Student: The target is regulatory protein RecX from Myxococcus xanthus: MDEARGGPDKKKERGPKRPRKVSPTYLENAALHYLKRYAATKSQLQRVLLRRVDRSIKFHGGERGEALAWVEALVAKLVRNGLLNDEAYAQMKAHSLRASGRSTRVIAQKLRLKGVPAEVVAKKVADATHEVSEEDAARIWARKKRLGPFRTQPGTREENRKRDLAALARAGFSFGIAKKVIDSNPA

The starting nanobody, numbered sequentially, is: QVQLVESGGALVQPGGSLRLSCAASGRISRVYIMRWYRQAPGKEREWVAYINLLNDRALYEDSVKGRFTISRDDARNTVYLQMNSLKPEDTAVYYCAAIKLDGLDDTTYWGQGTQVTVSS

Tutor: All structures and outcomes here are computed predictions, not measurements.

Student: Binder arginine 35 to threonine in CDR1, with asparagine 55 to phenylalanine in CDR2: keep or toss?

Tutor: The starting design has no reliable placement on RecX, so its contacts are unknown. Toss; predicted binding worsens. The mutant cannot be placed either, leaving the loss unexplained.

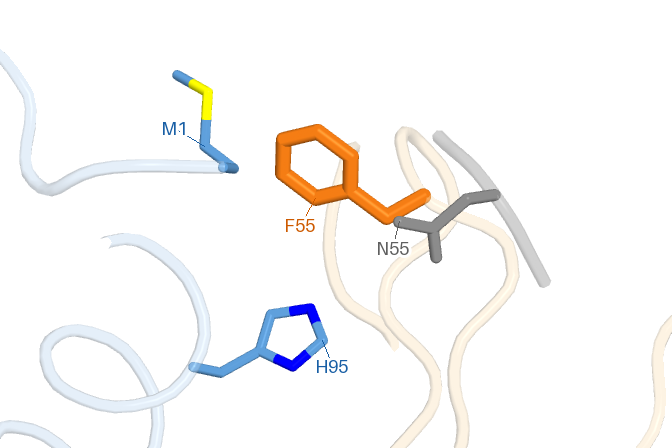
Asparagine 55 to phenylalanine near target Met1 and His95, with the old side chain gray, the new orange and target residues blue. The close-ups each come from a single predicted structure, whose polar contacts are dashed; some don't hold up in repeat predictions, and the text doesn't count them.

Student: What is the impact of asparagine 52 to leucine in CDR2, with aspartate 106 to tryptophan in CDR3?

Tutor: Predicted binding strength decreases. Neither model offers trustworthy contacts, and the starting design remains our template.

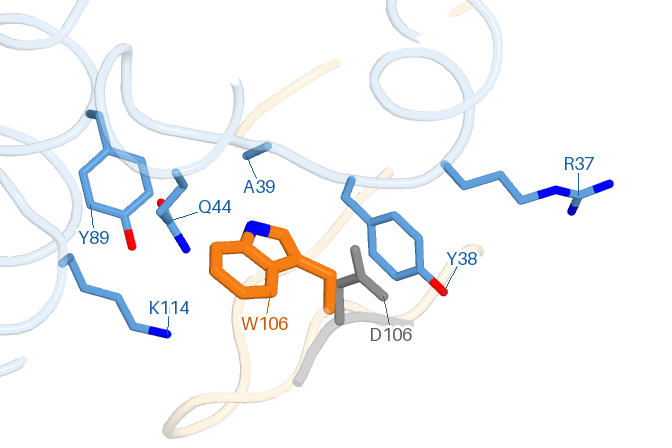
Aspartate 106 to tryptophan, overlaid near target Arg37, Tyr38 and Tyr89.

Student: Any binding penalty from leucine 54 to glutamine and arginine 57 to tryptophan, both in CDR2?

Tutor: Yes, a predicted penalty. The placement stays uncertain, and neither mutation can be blamed alone.

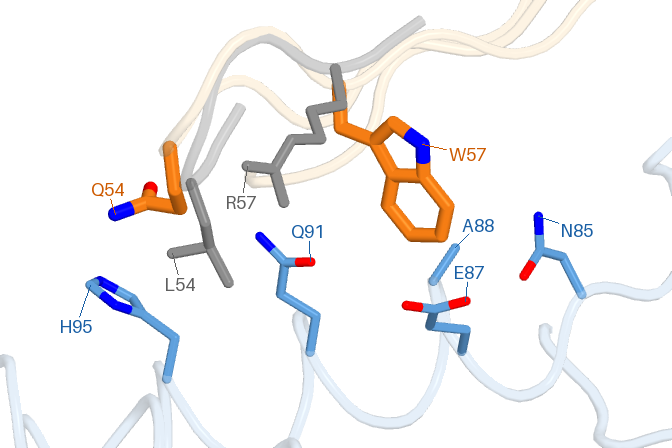
Leucine 54 to glutamine and arginine 57 to tryptophan, overlaid near target Asn85, Ala88 and Gln91.

Student: Does isoleucine 33 to valine in CDR1, with arginine 57 to phenylalanine, improve complementarity?

Tutor: Yes, predicted binding improves greatly, and this becomes the template. Binder Val33 rests against target Gly82 and Leu83, while binder Phe57 nestles among target Ala39, Ala88, Tyr89 and Met92. That largely nonpolar patch probably suits a phenyl ring better than charged arginine, though this mutant cannot separate the two mutations.

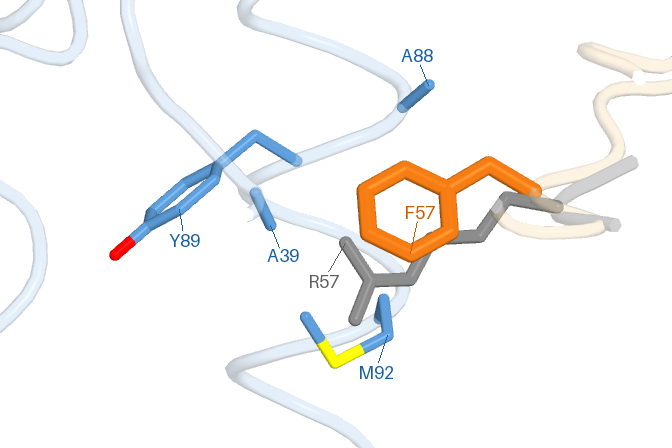
Arginine 57 to phenylalanine, overlaid near target Ala39, Ala88, Tyr89 and Met92.

Student: Does leucine 54 to threonine favour binding or disfavour it?

Tutor: The template's leucine lies against target Leu35, Lys36 and Leu83. The mutation strongly disfavours predicted binding, and the nanobody no longer settles convincingly anywhere. Shorter, more polar threonine probably cannot cover that greasy surface.

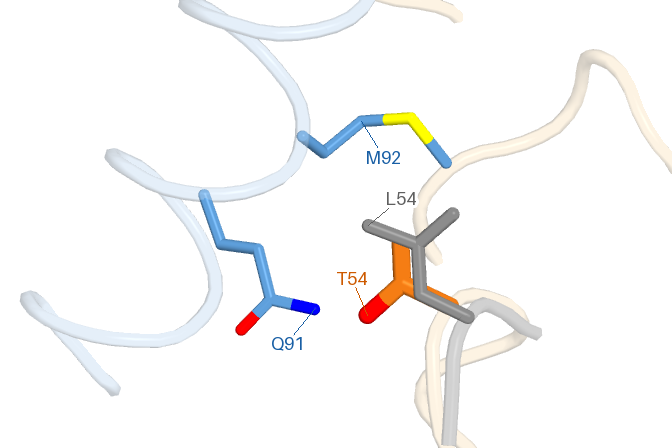
Leucine 54 to threonine, overlaid near target Gln91 and Met92.

Student: Would tyrosine 50 to serine, leucine 54 to aspartate and glycine 103 to arginine make the binder worse or better?

Tutor: In CDR2, Tyr50 touches target Gly82 and hydrogen-bonds to its backbone, and Leu54 covers the surface just described. In CDR3, the Gly103 backbone hydrogen-bonds to target Lys77. The prediction is worse, with the nanobody sitting differently. Its Ser50 grazes target Met92, its Asp54 hydrogen-bonds to target Ser96 and touches Ala99, and its Arg103 finds no lasting partner. Losing several original contacts together probably drives the shift.

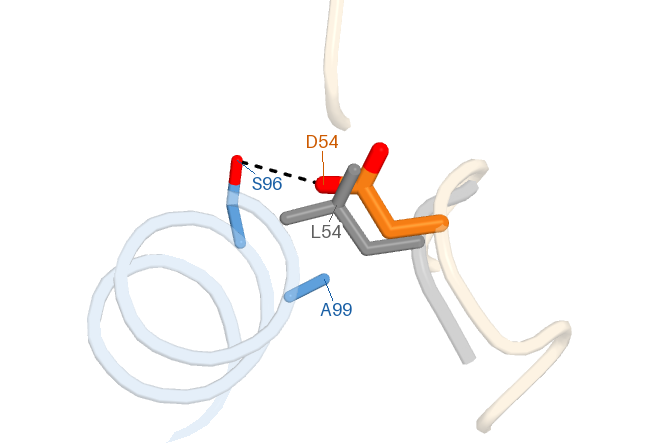
Leucine 54 to aspartate, overlaid near target Ser96 and Ala99.

Student: Arginine 30 to asparagine in CDR1: keep or toss?

Tutor: The arginine forms a salt bridge with target Glu28. Either; predicted binding is about the same, so the template stays. Asn30 has no consistent partner, and other contacts reshuffle: binder Leu104 gains a backbone hydrogen bond to target Lys77, while binder Lys65 loses its salt bridge to target Asp127. Gains and losses may cancel.

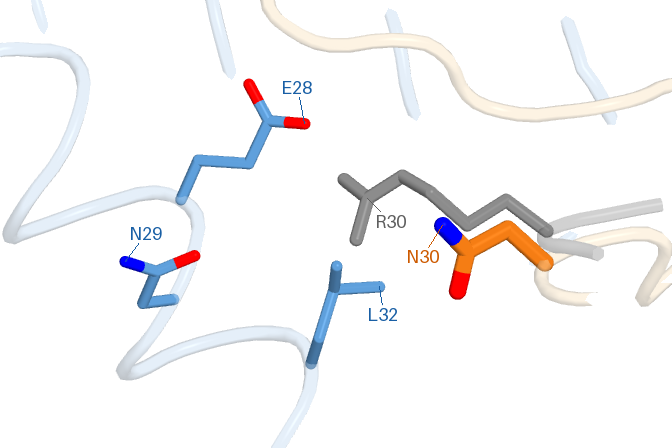
Arginine 30 to asparagine beside target Glu28, Asn29 and Leu32.

Student: What is the impact of arginine 30 to glycine, at that same salt bridge?

Tutor: Predicted binding strength increases, giving a new template. Gly30 makes no regular contact, but binder Leu104 gains contact with target Pro24 and a backbone hydrogen bond to Lys77. The asparagine mutant gains that bond too, so it cannot be the whole explanation. Glycine's flexibility may help the loops settle.

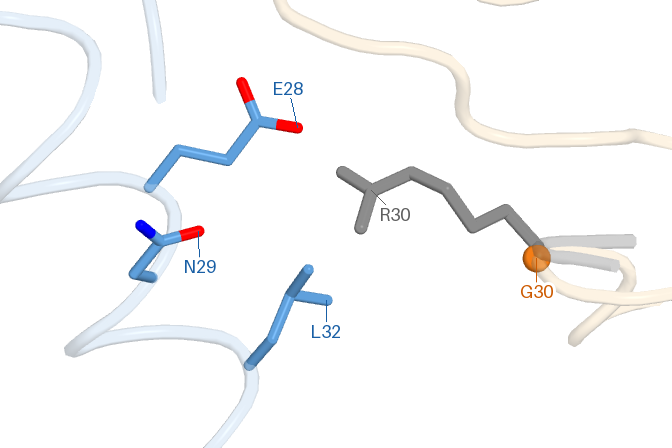
Arginine 30 to glycine beside target Glu28, Asn29 and Leu32.

Student: Any penalty from isoleucine 28 to threonine, alanine 58 to threonine and aspartate 105 to serine, one in each CDR?

Tutor: Binder Ile28 has no stable partner, its Ala58 backbone hydrogen-bonds to target Gln91, and its Asp105 brushes target Lys77. No penalty; it's a predicted bonus, and all three join the template. Their contacts are unchanged, while binder Lys65 and Leu101 lose target Asp127 and Leu32 respectively, so the contacts don't explain the gain.

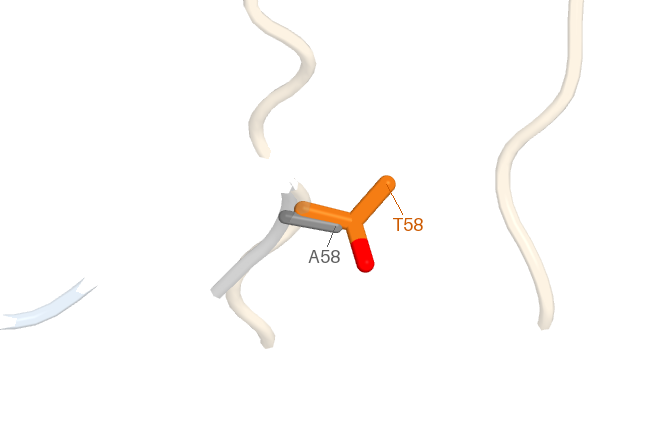
Alanine 58 to threonine, with no target residue near enough to draw.

Student: Does aspartate 56 to glycine in CDR2 improve complementarity?

Tutor: The aspartate has no persistent target contact. Yes, modelled binding improves, and the template takes Gly56. It has no partner either, but binder Leu101 regains target Leu32. Glycine may relax the loop carrying Leu54 and Phe57.

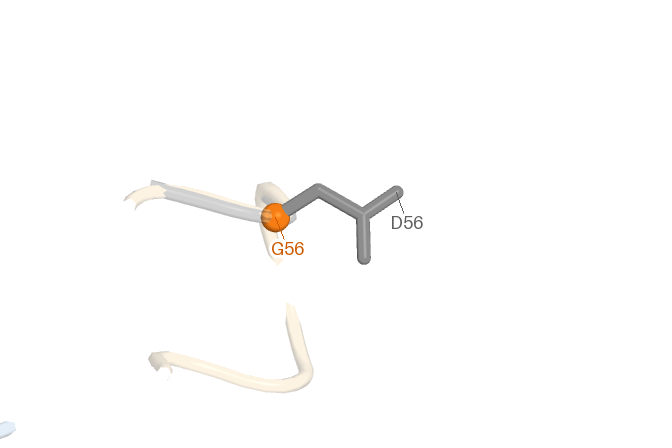
Aspartate 56 to glycine, with no target residue near enough to draw.

Student: Does valine 33 to asparagine, with tyrosine 50 to histidine, favour binding or disfavour it?

Tutor: The valine touches target Gly82 and Leu83; the tyrosine hydrogen-bonds to Gly82 and now also meets target Asn85. The pair strongly disfavours predicted binding, leaving no dependable placement. A polar amide and a smaller ring probably fit this target loop poorly, though their shares are unknown.

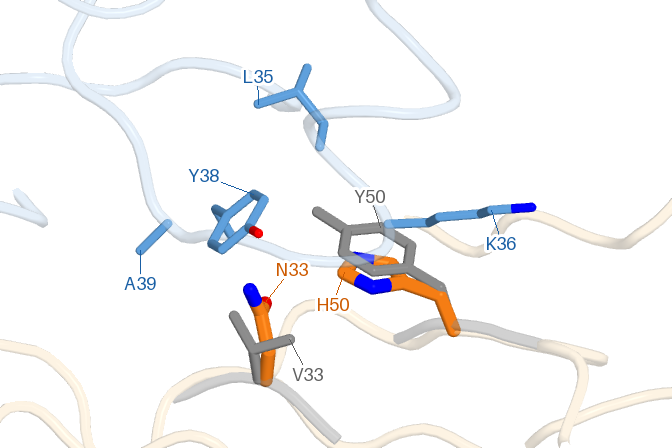
Valine 33 to asparagine and tyrosine 50 to histidine, overlaid near target Leu35, Lys36, Tyr38 and Ala39.

Student: Would leucine 104 to aspartate in CDR3 make binding worse or better?

Tutor: The leucine leans on target Thr25 and Glu28, and its backbone hydrogen-bonds to Lys77. Predicted binding is worse. Asp104 only skims that lysine, and despite new contacts nearby, binder Asp106 loses its hydrogen bond to target Asn81. Aspartate likely sacrifices packing and may repel target Glu28.

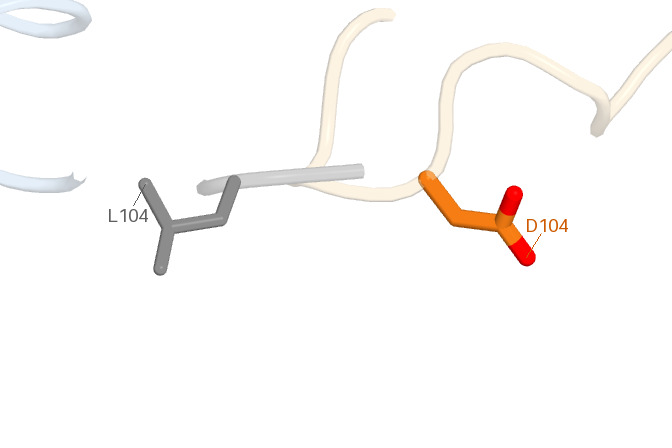
Leucine 104 to aspartate, overlaid with no target residue near enough to draw.

Student: Phenylalanine 57 to arginine, with threonine 58 to alanine: keep or toss?

Tutor: The ring occupies its nonpolar patch, and the threonine backbone hydrogen-bonds to target Gln91. Toss; predicted binding worsens sharply. Binder Arg57 retains only target Met92, Ala58 loses its hold, and binder Leu54 leaves target Leu35. Removing the ring plausibly loosens CDR2, but both reversions may contribute.

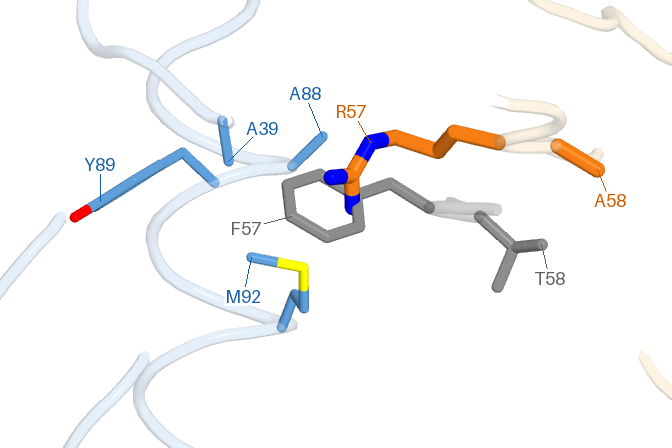
Phenylalanine 57 to arginine and threonine 58 to alanine beside target Ala39, Ala88, Tyr89 and Met92.

Student: What is the impact of phenylalanine 57 to glutamine alone, on that same patch?

Tutor: Predicted binding strength decreases. Glutamine still reaches target Ala88 and Met92 but misses Ala39 and Tyr89. This isolates position 57 and suggests that the broad, nonpolar ring itself matters.

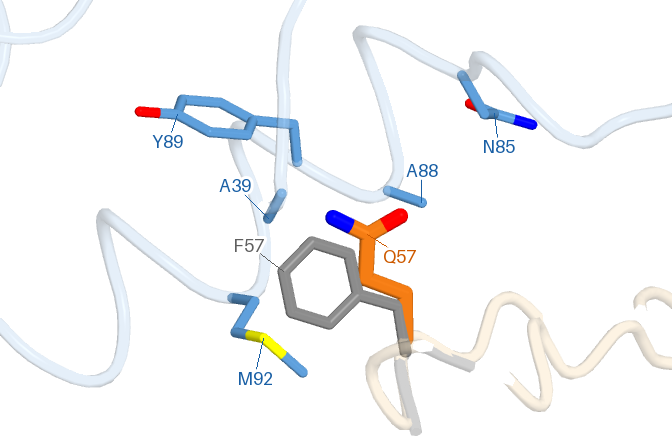
Phenylalanine 57 to glutamine beside target Ala39, Ala88, Tyr89 and Met92.

Student: Which design comes out best?

Tutor: The template carrying Thr28, Gly30, Val33, Gly56, Phe57, Thr58 and Ser105. Its interface is confidently modelled, and its predicted binding far exceeds the starting design's: QVQLVESGGALVQPGGSLRLSCAASGRTSGVYVMRWYRQAPGKEREWVAYINLLNGFTLYEDSVKGRFTISRDDARNTVYLQMNSLKPEDTAVYYCAAIKLDGLSDTTYWGQGTQVTVSS

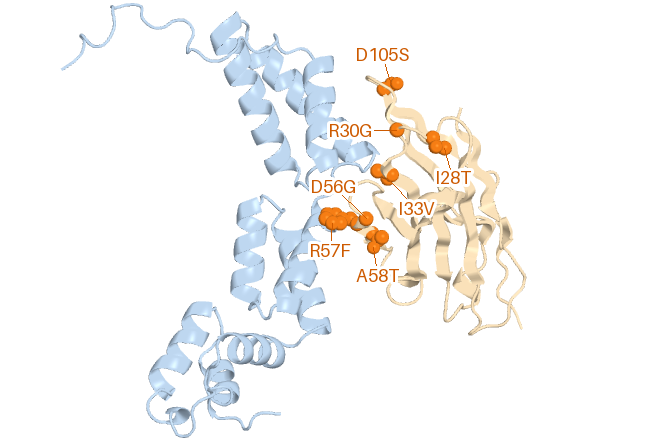
The final complex, with the target pale blue, the binder pale orange and side chains that differ from the start as orange spheres.

Student: What does RecX want from a binder?

Tutor: The predictions favour a mostly hydrophobic core: phenylalanine at binder position 57 against target Ala39, Ala88, Tyr89 and Met92, and leucine at 54 against target Leu35, Lys36 and Leu83. Around target Gly82, they favour compact, nonpolar valine at 33 and hydrogen-bonding tyrosine at 50, though neither is tested alone. Leucine at 104 suits the target helix bearing Thr25 and Glu28.

Polar links complete the modelled interface, including binder Tyr32 to target Lys36, Asp62 to target Lys123 and Asp106 to target Asn81. Glycines at binder positions 30 and 56 seem to help indirectly. The predictions argue against polar or charged replacements at 54 and 57, aspartate at 104, and making 33 and 50 more polar together.